# Mutating a nanobody against a NIPSNAP domain-containing protein

The target is a NIPSNAP domain-containing protein from a Caldilineaceae bacterium.

Target sequence: MLVDRRILHIARDKMDEAVTILTQELARVSWQRPARVYRPAVAAFDQIIVEVEFENWEEMEGFWAGWNGAPETAEFWKMWAEVARPGGSRELWETTE

Starting nanobody, numbered sequentially along the chain: QVQLVESGGGSVQAGGSLRLSCAASGYTYSIDAMGWFRQAPGKEREGVAALQIATGDTYYADSVKGRFTVSLDNAKNTVYLQMNSLKPEDTALYYCAADDIFGNGYLAEESYNYWGQGTQVTVSA

Modelled complex:
Amino acid sequence: MLVDRRILHIARDKMDEAVTILTQELARVSWQRPARVYRPAVAAFDQIIVEVEFENWEEMEGFWAGWNGAPETAEFWKMWAEVARPGGSRELWETTE
Amino acid sequence: QVQLVESGGGSVQAGGSLRLSCAASGYTYSIDAMGWFRQAPGKEREGVAALQIATGDTYYADSVKGRFTVSLDNAKNTVYLQMNSLKPEDTALYYCAADDIFGNGYLAEESYNYWGQGTQVTVSA
């Protein structure tokens, strides 16, 4: 499996709103493979991790193309702009099993 | 990966115009924003103009508002920077940048994880 992980930087005092925006978008998309939102338990403050799993590169490309082409995605970006900060990172991981 | 290739730089007299282009290729479907940055000799790189692809929203540094316009050709995955009323202080190496990390602050360097090689703009007095 391919794990597409983003580490997202969140504006001060916007953690709950950011989690809500992300979990609602994951529910709307209803992806057939695991997709998760993580908030800090013991970790860097004001960061969220989002992971989406894919079978391979082709599936991942198709997923992002579909999401970016959907009319609802512009609304996600408008809400996201109210809670996100500059920065972040993206990592691609392969599972070993 | 995403590759970014800038073009359109050159020399121009003050008051003139130039149009920069940045063509994006590779895995571009997850790009959410593209921006233009510049670095003059001995100075830090600074954000100039940016565009959020899904919303069409644009962002400009105060020093270029009203003179520079950023635009996108989705069909070609190409972002443009139209630079009018150029001044000697606009002389810099201009970089294209792209974001797939969901960062806010589209004039901030840390919101971008893909960078071009740069194209030189020189404005003579």

Every structure here, and every gain, loss or tie, is a computational estimate rather than a measurement.

## Q52W

How does Q52W change predicted affinity? It falls, so the starting nanobody remains the template, the best design so far on which each variant is built.

In CDR2, both Gln52 and its replacement rest against target Trp77. The losses appear in CDR3, where Phe102 gives up its hydrogen bond to target Trp80, and Asn104 those to Ala81 and Arg85. Binder Gly103 gains a bond to target Gly87, but the bulky ring may unsettle the loop overall.

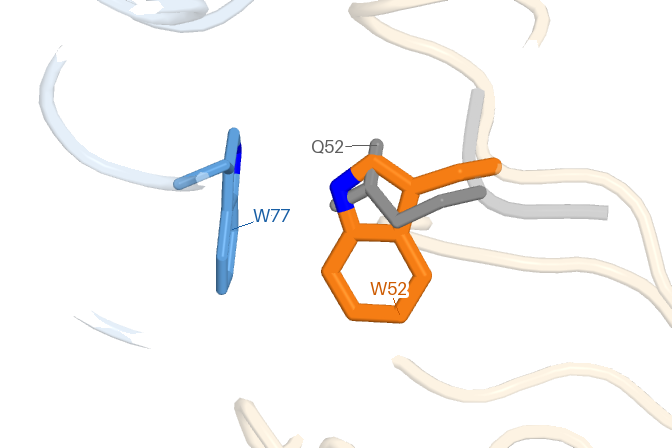
Q52W beside target Trp77, with the old side chain gray, the new one orange and target residues blue. In every panel, a dashed line is a polar contact in that particular model; the text goes by what most predictions agree on, which may be fewer bonds.

## Y27M+I101E

Relative to the template, would Y27M+I101E be expected to raise or lower binding? Lower it, most likely.

In CDR1, Tyr27 covers target Trp57, Met60 and Glu61, while methionine reaches only Trp57. In CDR3, Ile101 lies along target Gly88, Ser89 and Arg90, while glutamate keeps only Ser89. Binder Tyr29 picks up packing nearby, apparently too little to compensate. Either mutation could be responsible.

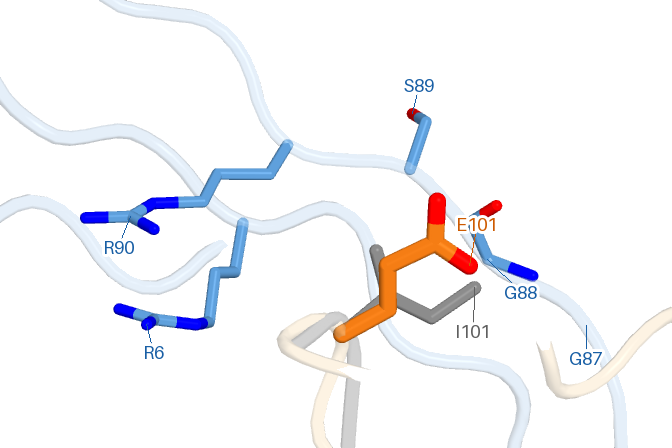
I101E with target Arg6 and Gly87 through Arg90.

## S30L

In the computational model, does S30L tighten or loosen the complex? It loosens it.

Ser30 in CDR1 touches target Trp64 and hydrogen bonds to Arg90. Leucine meets both residues but has no hydroxyl to make that bond, and binder Phe102 slips away from target Leu8 and Phe76. The site seems to suit a small polar side chain.

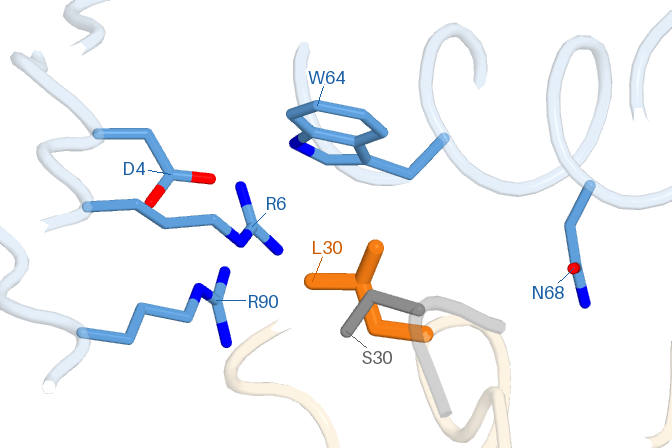
S30L among target Arg6, Trp64, Asn68 and Arg90.

## Y29F+S111D

Would the Y29F+S111D variant outcompete the template for the target? No, it is predicted to lose.

Tyr29 in CDR1 contacts target Ala65 and makes a backbone hydrogen bond to Asn68. Phenylalanine settles instead against target Trp57, Met60, Glu61 and Trp64. In CDR3, Asp111 meets target Pro86 more closely than serine does, while Phe102 loses target Trp64 and Asn104 its backbone bond to Arg85. New packing need not repay what a rearrangement costs.

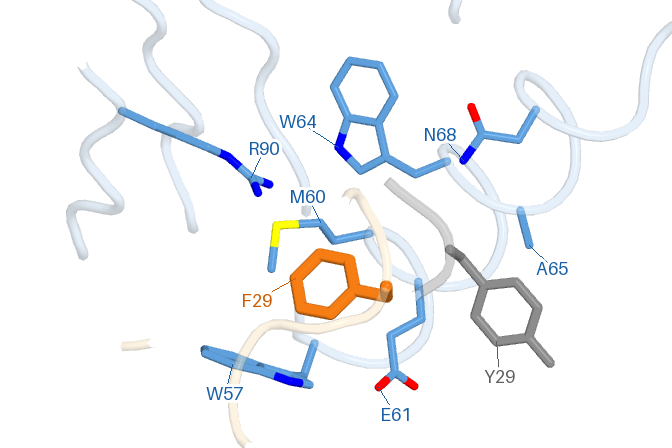
Y29F with target Trp57, Met60, Glu61, Trp64, Ala65 and Asn68.

## I101L+N104A+E110Y

Should you prioritize I101L+N104A+E110Y when choosing binders to make? No, predicted binding falls sharply.

All three mutations lie in CDR3. Leu101 keeps isoleucine's partners, but Ala104 lacks the amide that bonds to the target backbone at Ala81 and Ala84. Tyr110 only grazes target Gly87, whereas glutamate lies against both Pro86 and Gly87. The cost cannot be assigned to any one change.

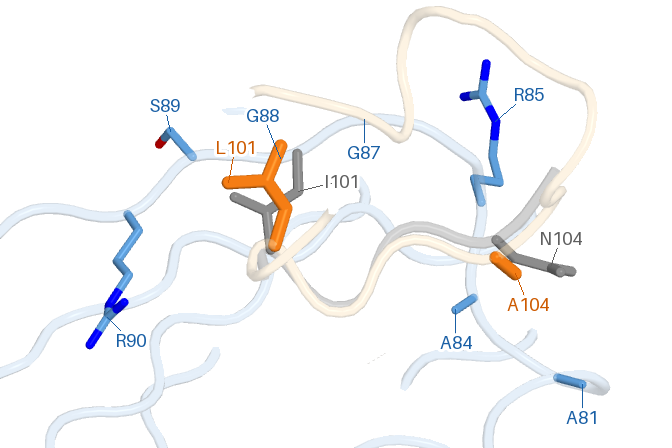
I101L+N104A near target Ala81, Ala84, Arg85 and Gly87 through Arg90.

## F102A+E110K

What happens to predicted affinity with F102A+E110K? It drops steeply.

The variant has no reliably modelled complex, so only the old contacts offer clues. Phe102 in CDR3 nestles among target Arg6, Leu8, Trp64, Trp67, Phe76, Trp77 and Trp80, and alanine would presumably leave this largely aromatic pocket empty. The charge reversal at binder position 110, beside target Pro86 and Gly87, may also contribute.

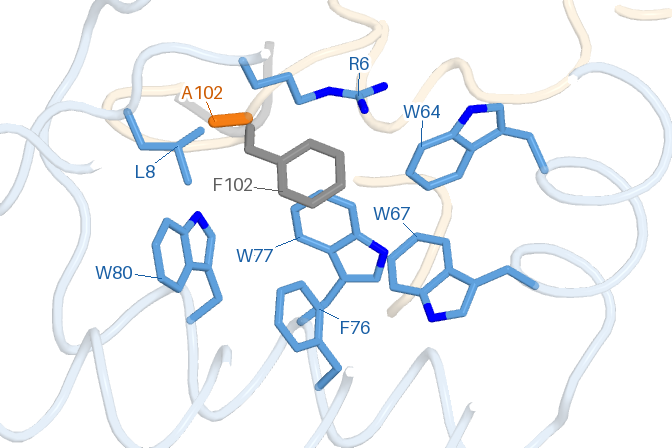
F102A laid onto the template's pose, among target Trp64, Trp67, Phe76, Trp77 and Trp80.

## D100Q+Y106F+E110Y

Would D100Q+Y106F+E110Y be expected to raise or lower binding? Lower it, most likely by a wide margin.

The model cannot place this CDR3 variant with confidence. Glutamine removes the charge behind Asp100's salt bridge to target Arg90, and Tyr110 replaces a glutamate resting on target Pro86 and Gly87. Tyr106 only brushes target Trp77 to begin with. Both variants containing E110Y fare badly, though neither isolates it.

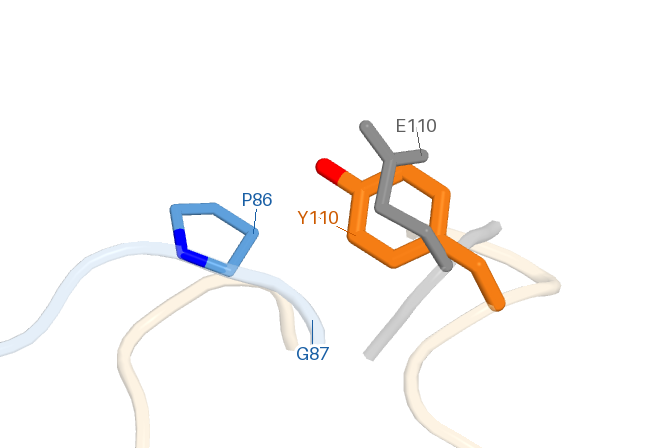
E110Y beside target Pro86 and Gly87.

## N104G+G105E

Does N104G+G105E tighten or loosen the modelled complex? Neither; it is about the same, and the template stays.

Glycine at CDR3 position 104 gives up asparagine's hydrogen bonds and hardly reaches target Ala84. Next door, Glu105 leans on target Pro86, which the old glycine scarcely meets. That gain may offset the loss, or the Asn104 bonds may matter less than they appear to.

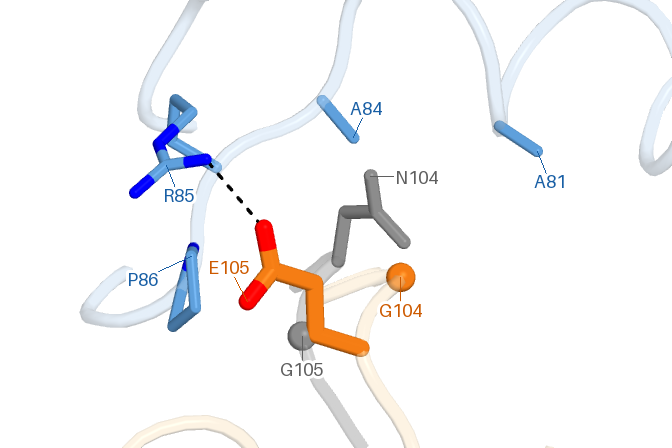
N104G+G105E with target Ala81, Ala84, Arg85 and Pro86.

## D100W

Would the D100W variant outcompete the template? No, it is expected to lose heavily.

Asp100 in CDR3 makes a backbone hydrogen bond to target Arg6 and pairs its negative charge with Arg90. With tryptophan there, no dependable binding arrangement emerges. This single mutation shows that the position matters in this template, although lost charge and added bulk are both possible causes.

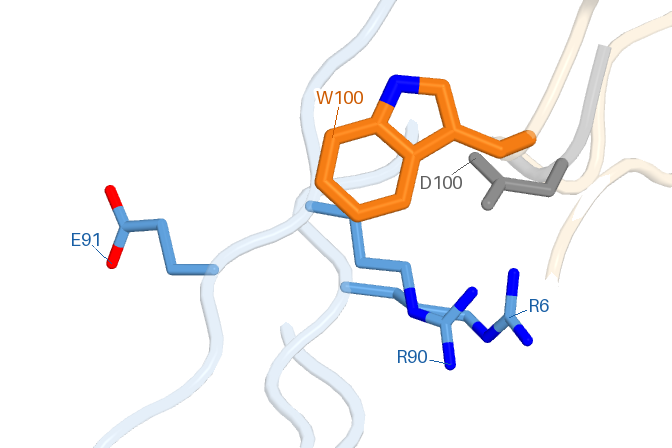
D100W near target Arg6, Arg90 and Glu91.

## T28I+G103S

Does T28I+G103S deserve priority among binders to make? Yes, predicted binding rises, and both mutations enter the template.

Gly103 in CDR3 only skims target Arg85 and Gly87, whereas serine hydrogen bonds to the backbone of both. A small hydroxyl is well suited to reaching exposed backbone in a loop. Position 28 in CDR1 has no lasting target contact before or after, so Ser103 is the likelier contributor, though it is not tested alone.

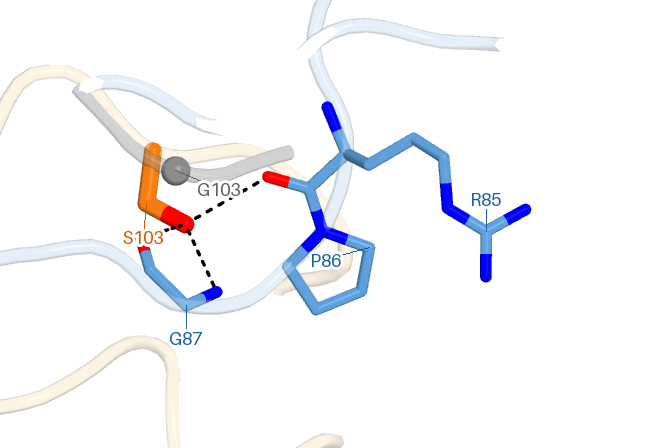
G103S beside target Arg85, Pro86 and Gly87.

## D32N

How does predicted affinity respond to D32N? It rises, and Asn32 is carried forward.

This CDR1 position sits against target Trp77 either way. A neutral amide may be easier than a charged carboxylate to bury beside that ring. CDR3 also adjusts, with Ile101 gaining a backbone hydrogen bond to target Arg6 and Asn104 losing its backbone bond to target Arg85.

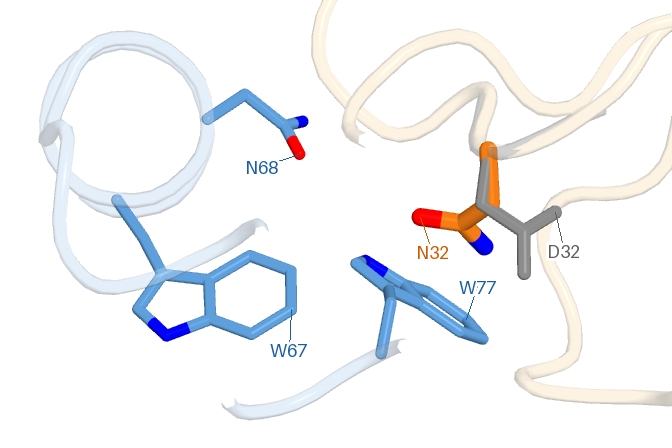
D32N with target Trp67, Asn68 and Trp77.

## N104L+Y106F

Compared with the template, is N104L+Y106F expected to raise or lower binding? Probably lower it.

In CDR3, Leu104 trades asparagine's hydrogen bonds for nonpolar contact with target Trp77, Trp80, Ala81 and Ala84, while Phe106 loses tyrosine's faint touch on Trp77. Binder Phe102 also loses target Phe76 and its bond to Trp80. The added packing may come at the expense of the fit in the aromatic pocket.

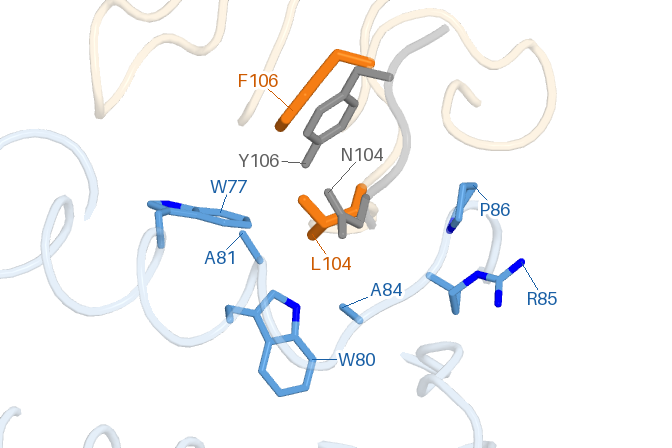
N104L+Y106F near target Trp77, Trp80, Ala81 and Ala84.

## S30K

In the model, does S30K tighten or loosen the complex? It loosens it greatly.

Lys30 in CDR1 abandons serine's contacts with target Trp64 and Arg90 and lies against Asn68 instead. A long, positively charged side chain is probably unwelcome near target Arg90. Together with S30L, this suggests a site that needs something small and able to accept a hydrogen bond.

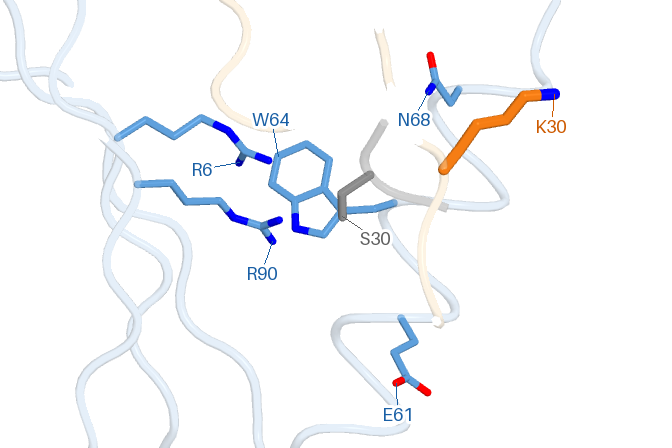
S30K among target Arg6, Trp64, Asn68 and Arg90.

## D100W+N104I

Would the D100W+N104I variant outcompete the template? Plausibly not; they are predicted to be evenly matched, so neither mutation is kept.

In CDR3, Trp100 forfeits the salt bridge but lies against target Arg90 and Leu92, with a backbone hydrogen bond to Arg90. Ile104 exchanges hydrogen bonds for added packing on target Trp77 and Pro86. D100W alone is very costly in the starting design, so the tolerance here may come from Ile104 or from the mutations adopted since.

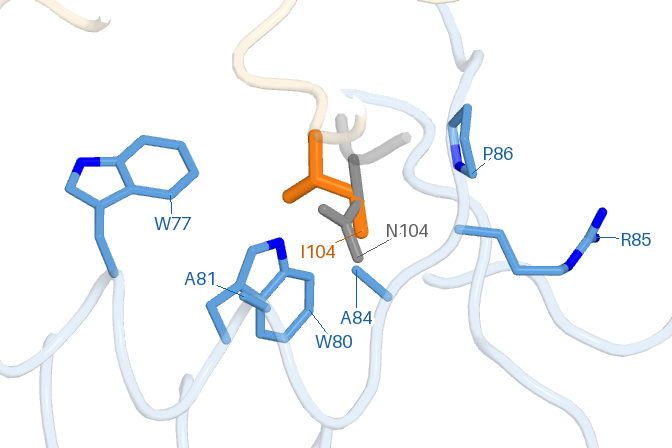
N104I with target Trp77, Ala84, Arg85 and Pro86.

## I101D+F102Y

Should I101D+F102Y be a priority to make? No, computed binding falls a long way.

No trustworthy pose is found for this CDR3 variant. Aspartate puts a charge where Ile101 lies along target Gly88 and Ser89, and tyrosine adds a hydroxyl where Phe102 sits among the target's aromatic rings. Either polar group could be costly to bury.

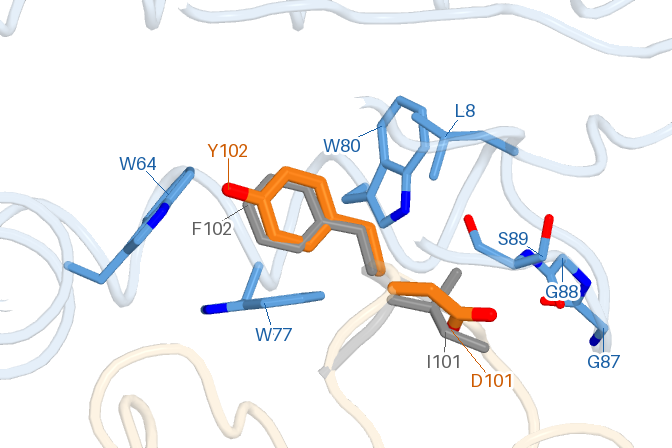
I101D+F102Y near target Trp64, Trp77, Trp80, Gly88 and Ser89.

## Y29L+D100S

What does Y29L+D100S do to predicted affinity? It lowers it.

Leu29 in CDR1 loses tyrosine's contacts with target Ala65 and Asn68 and only just reaches Glu61. Ser100 in CDR3 keeps the backbone bond to target Arg6 but offers Arg90 a neutral hydrogen bond in place of a salt bridge. Both changes plausibly weaken the hold.

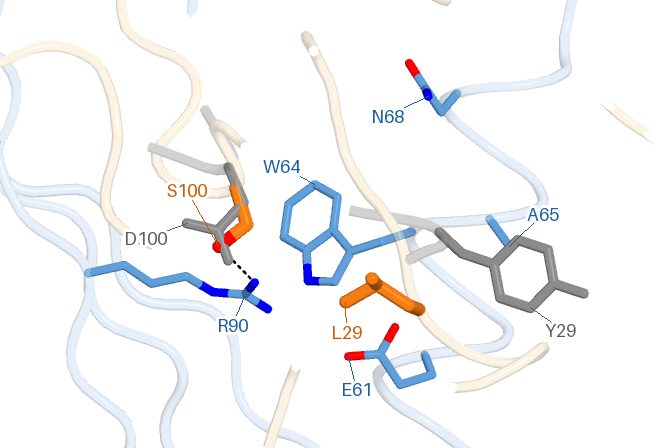
Y29L+D100S with target Glu61, Ala65, Asn68 and Arg90.

## Y29F+Q52L+F102M

Would you expect Y29F+Q52L+F102M to raise or lower binding? Raise it, most likely, and all three mutations join the template.

Phe29 in CDR1 keeps target Ala65 and Asn68, unlike in Y29F+S111D, and adds Glu61. Leu52 in CDR2 offers target Trp77 a nonpolar surface in place of an amide. Met102 in CDR3 loses target Trp64 but retains Arg6, Trp67, Phe76, Trp77 and the backbone bond to Trp80. Flexible, sulfur-containing methionine often sits well among aromatic rings, but these similar contacts do not reveal which mutation helps.

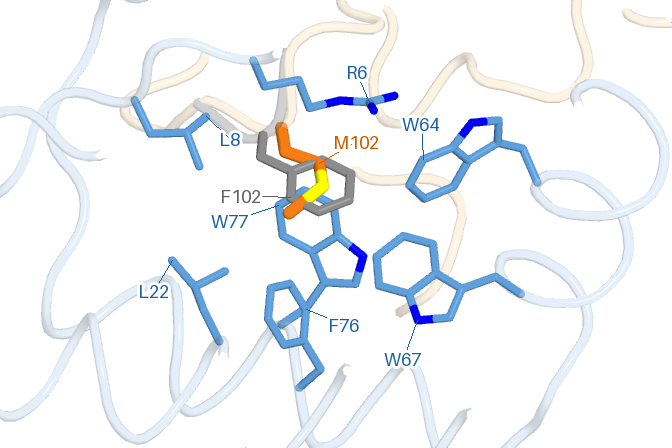
F102M among target Arg6, Trp64, Trp67, Phe76 and Trp77.

## M102Y

Does M102Y tighten or loosen the computed complex? It loosens it markedly, and Met102 stays.

Tyrosine at this CDR3 position reaches target Trp64 and hydrogen bonds to Asn68, but loses Phe76. The contacts alone do not explain so large a drop. Since phenylalanine and methionine both fit and both tyrosine variants fare badly, the pocket probably accommodates the hydroxyl poorly.

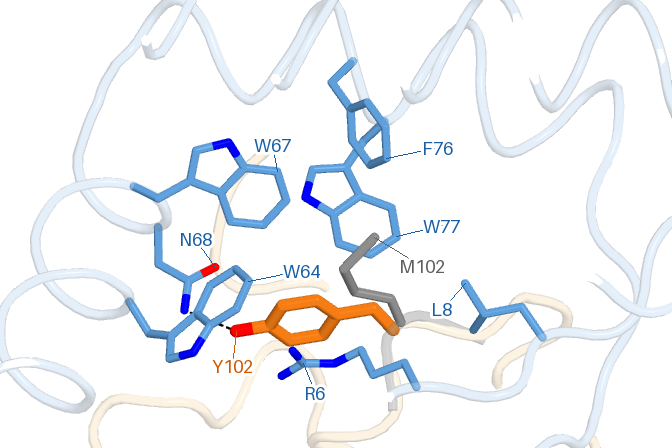
M102Y with target Trp64, Trp67, Asn68, Phe76 and Trp77.

## The final design and what the target favors

The best design is the starting nanobody plus T28I+Y29F+D32N+Q52L+F102M+G103S. It is predicted to bind far better than the start, with a confidently modelled interface.

Final sequence: QVQLVESGGGSVQAGGSLRLSCAASGYIFSINAMGWFRQAPGKEREGVAALLIATGDTYYADSVKGRFTVSLDNAKNTVYLQMNSLKPEDTALYYCAADDIMSNGYLAEESYNYWGQGTQVTVSA

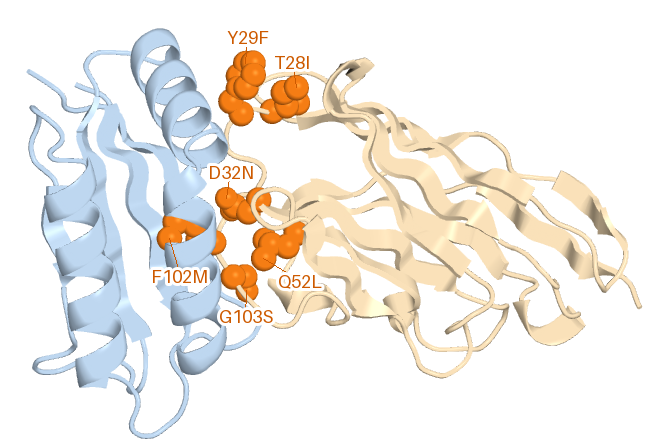
The whole final complex, with the target pale blue, the binder pale orange and side chains that differ from the start as orange spheres.

The predictions favor an interface built around CDR3. Binder position 102 needs a sizeable nonpolar side chain, methionine or phenylalanine, for the pocket around target Trp67, Phe76 and Trp77. On either side, binder Asp100 pairs with target Arg90, Ile101 lies along target Gly88 and Ser89, and Ser103 bonds to the backbone of the target loop. Binder Asn104 and Glu110 also hold that loop, although positions 100 and 104 can be replaced in some combinations without predicted loss.

In CDR1 and CDR2, the predictions favor aromatic residues at 27 and 29 against the target's helical surface, a small serine at 30 for target Arg90, and neutral asparagine at 32 beside target Trp77. Leucine at 52 suits the same ring as part of a combination.

They argue against leucine or lysine at binder position 30, tryptophan at 52 and tyrosine at 102. Less certainly, because these changes come only with others, they disfavor acidic residues at 101, alanine at 102, and tyrosine or lysine at 110.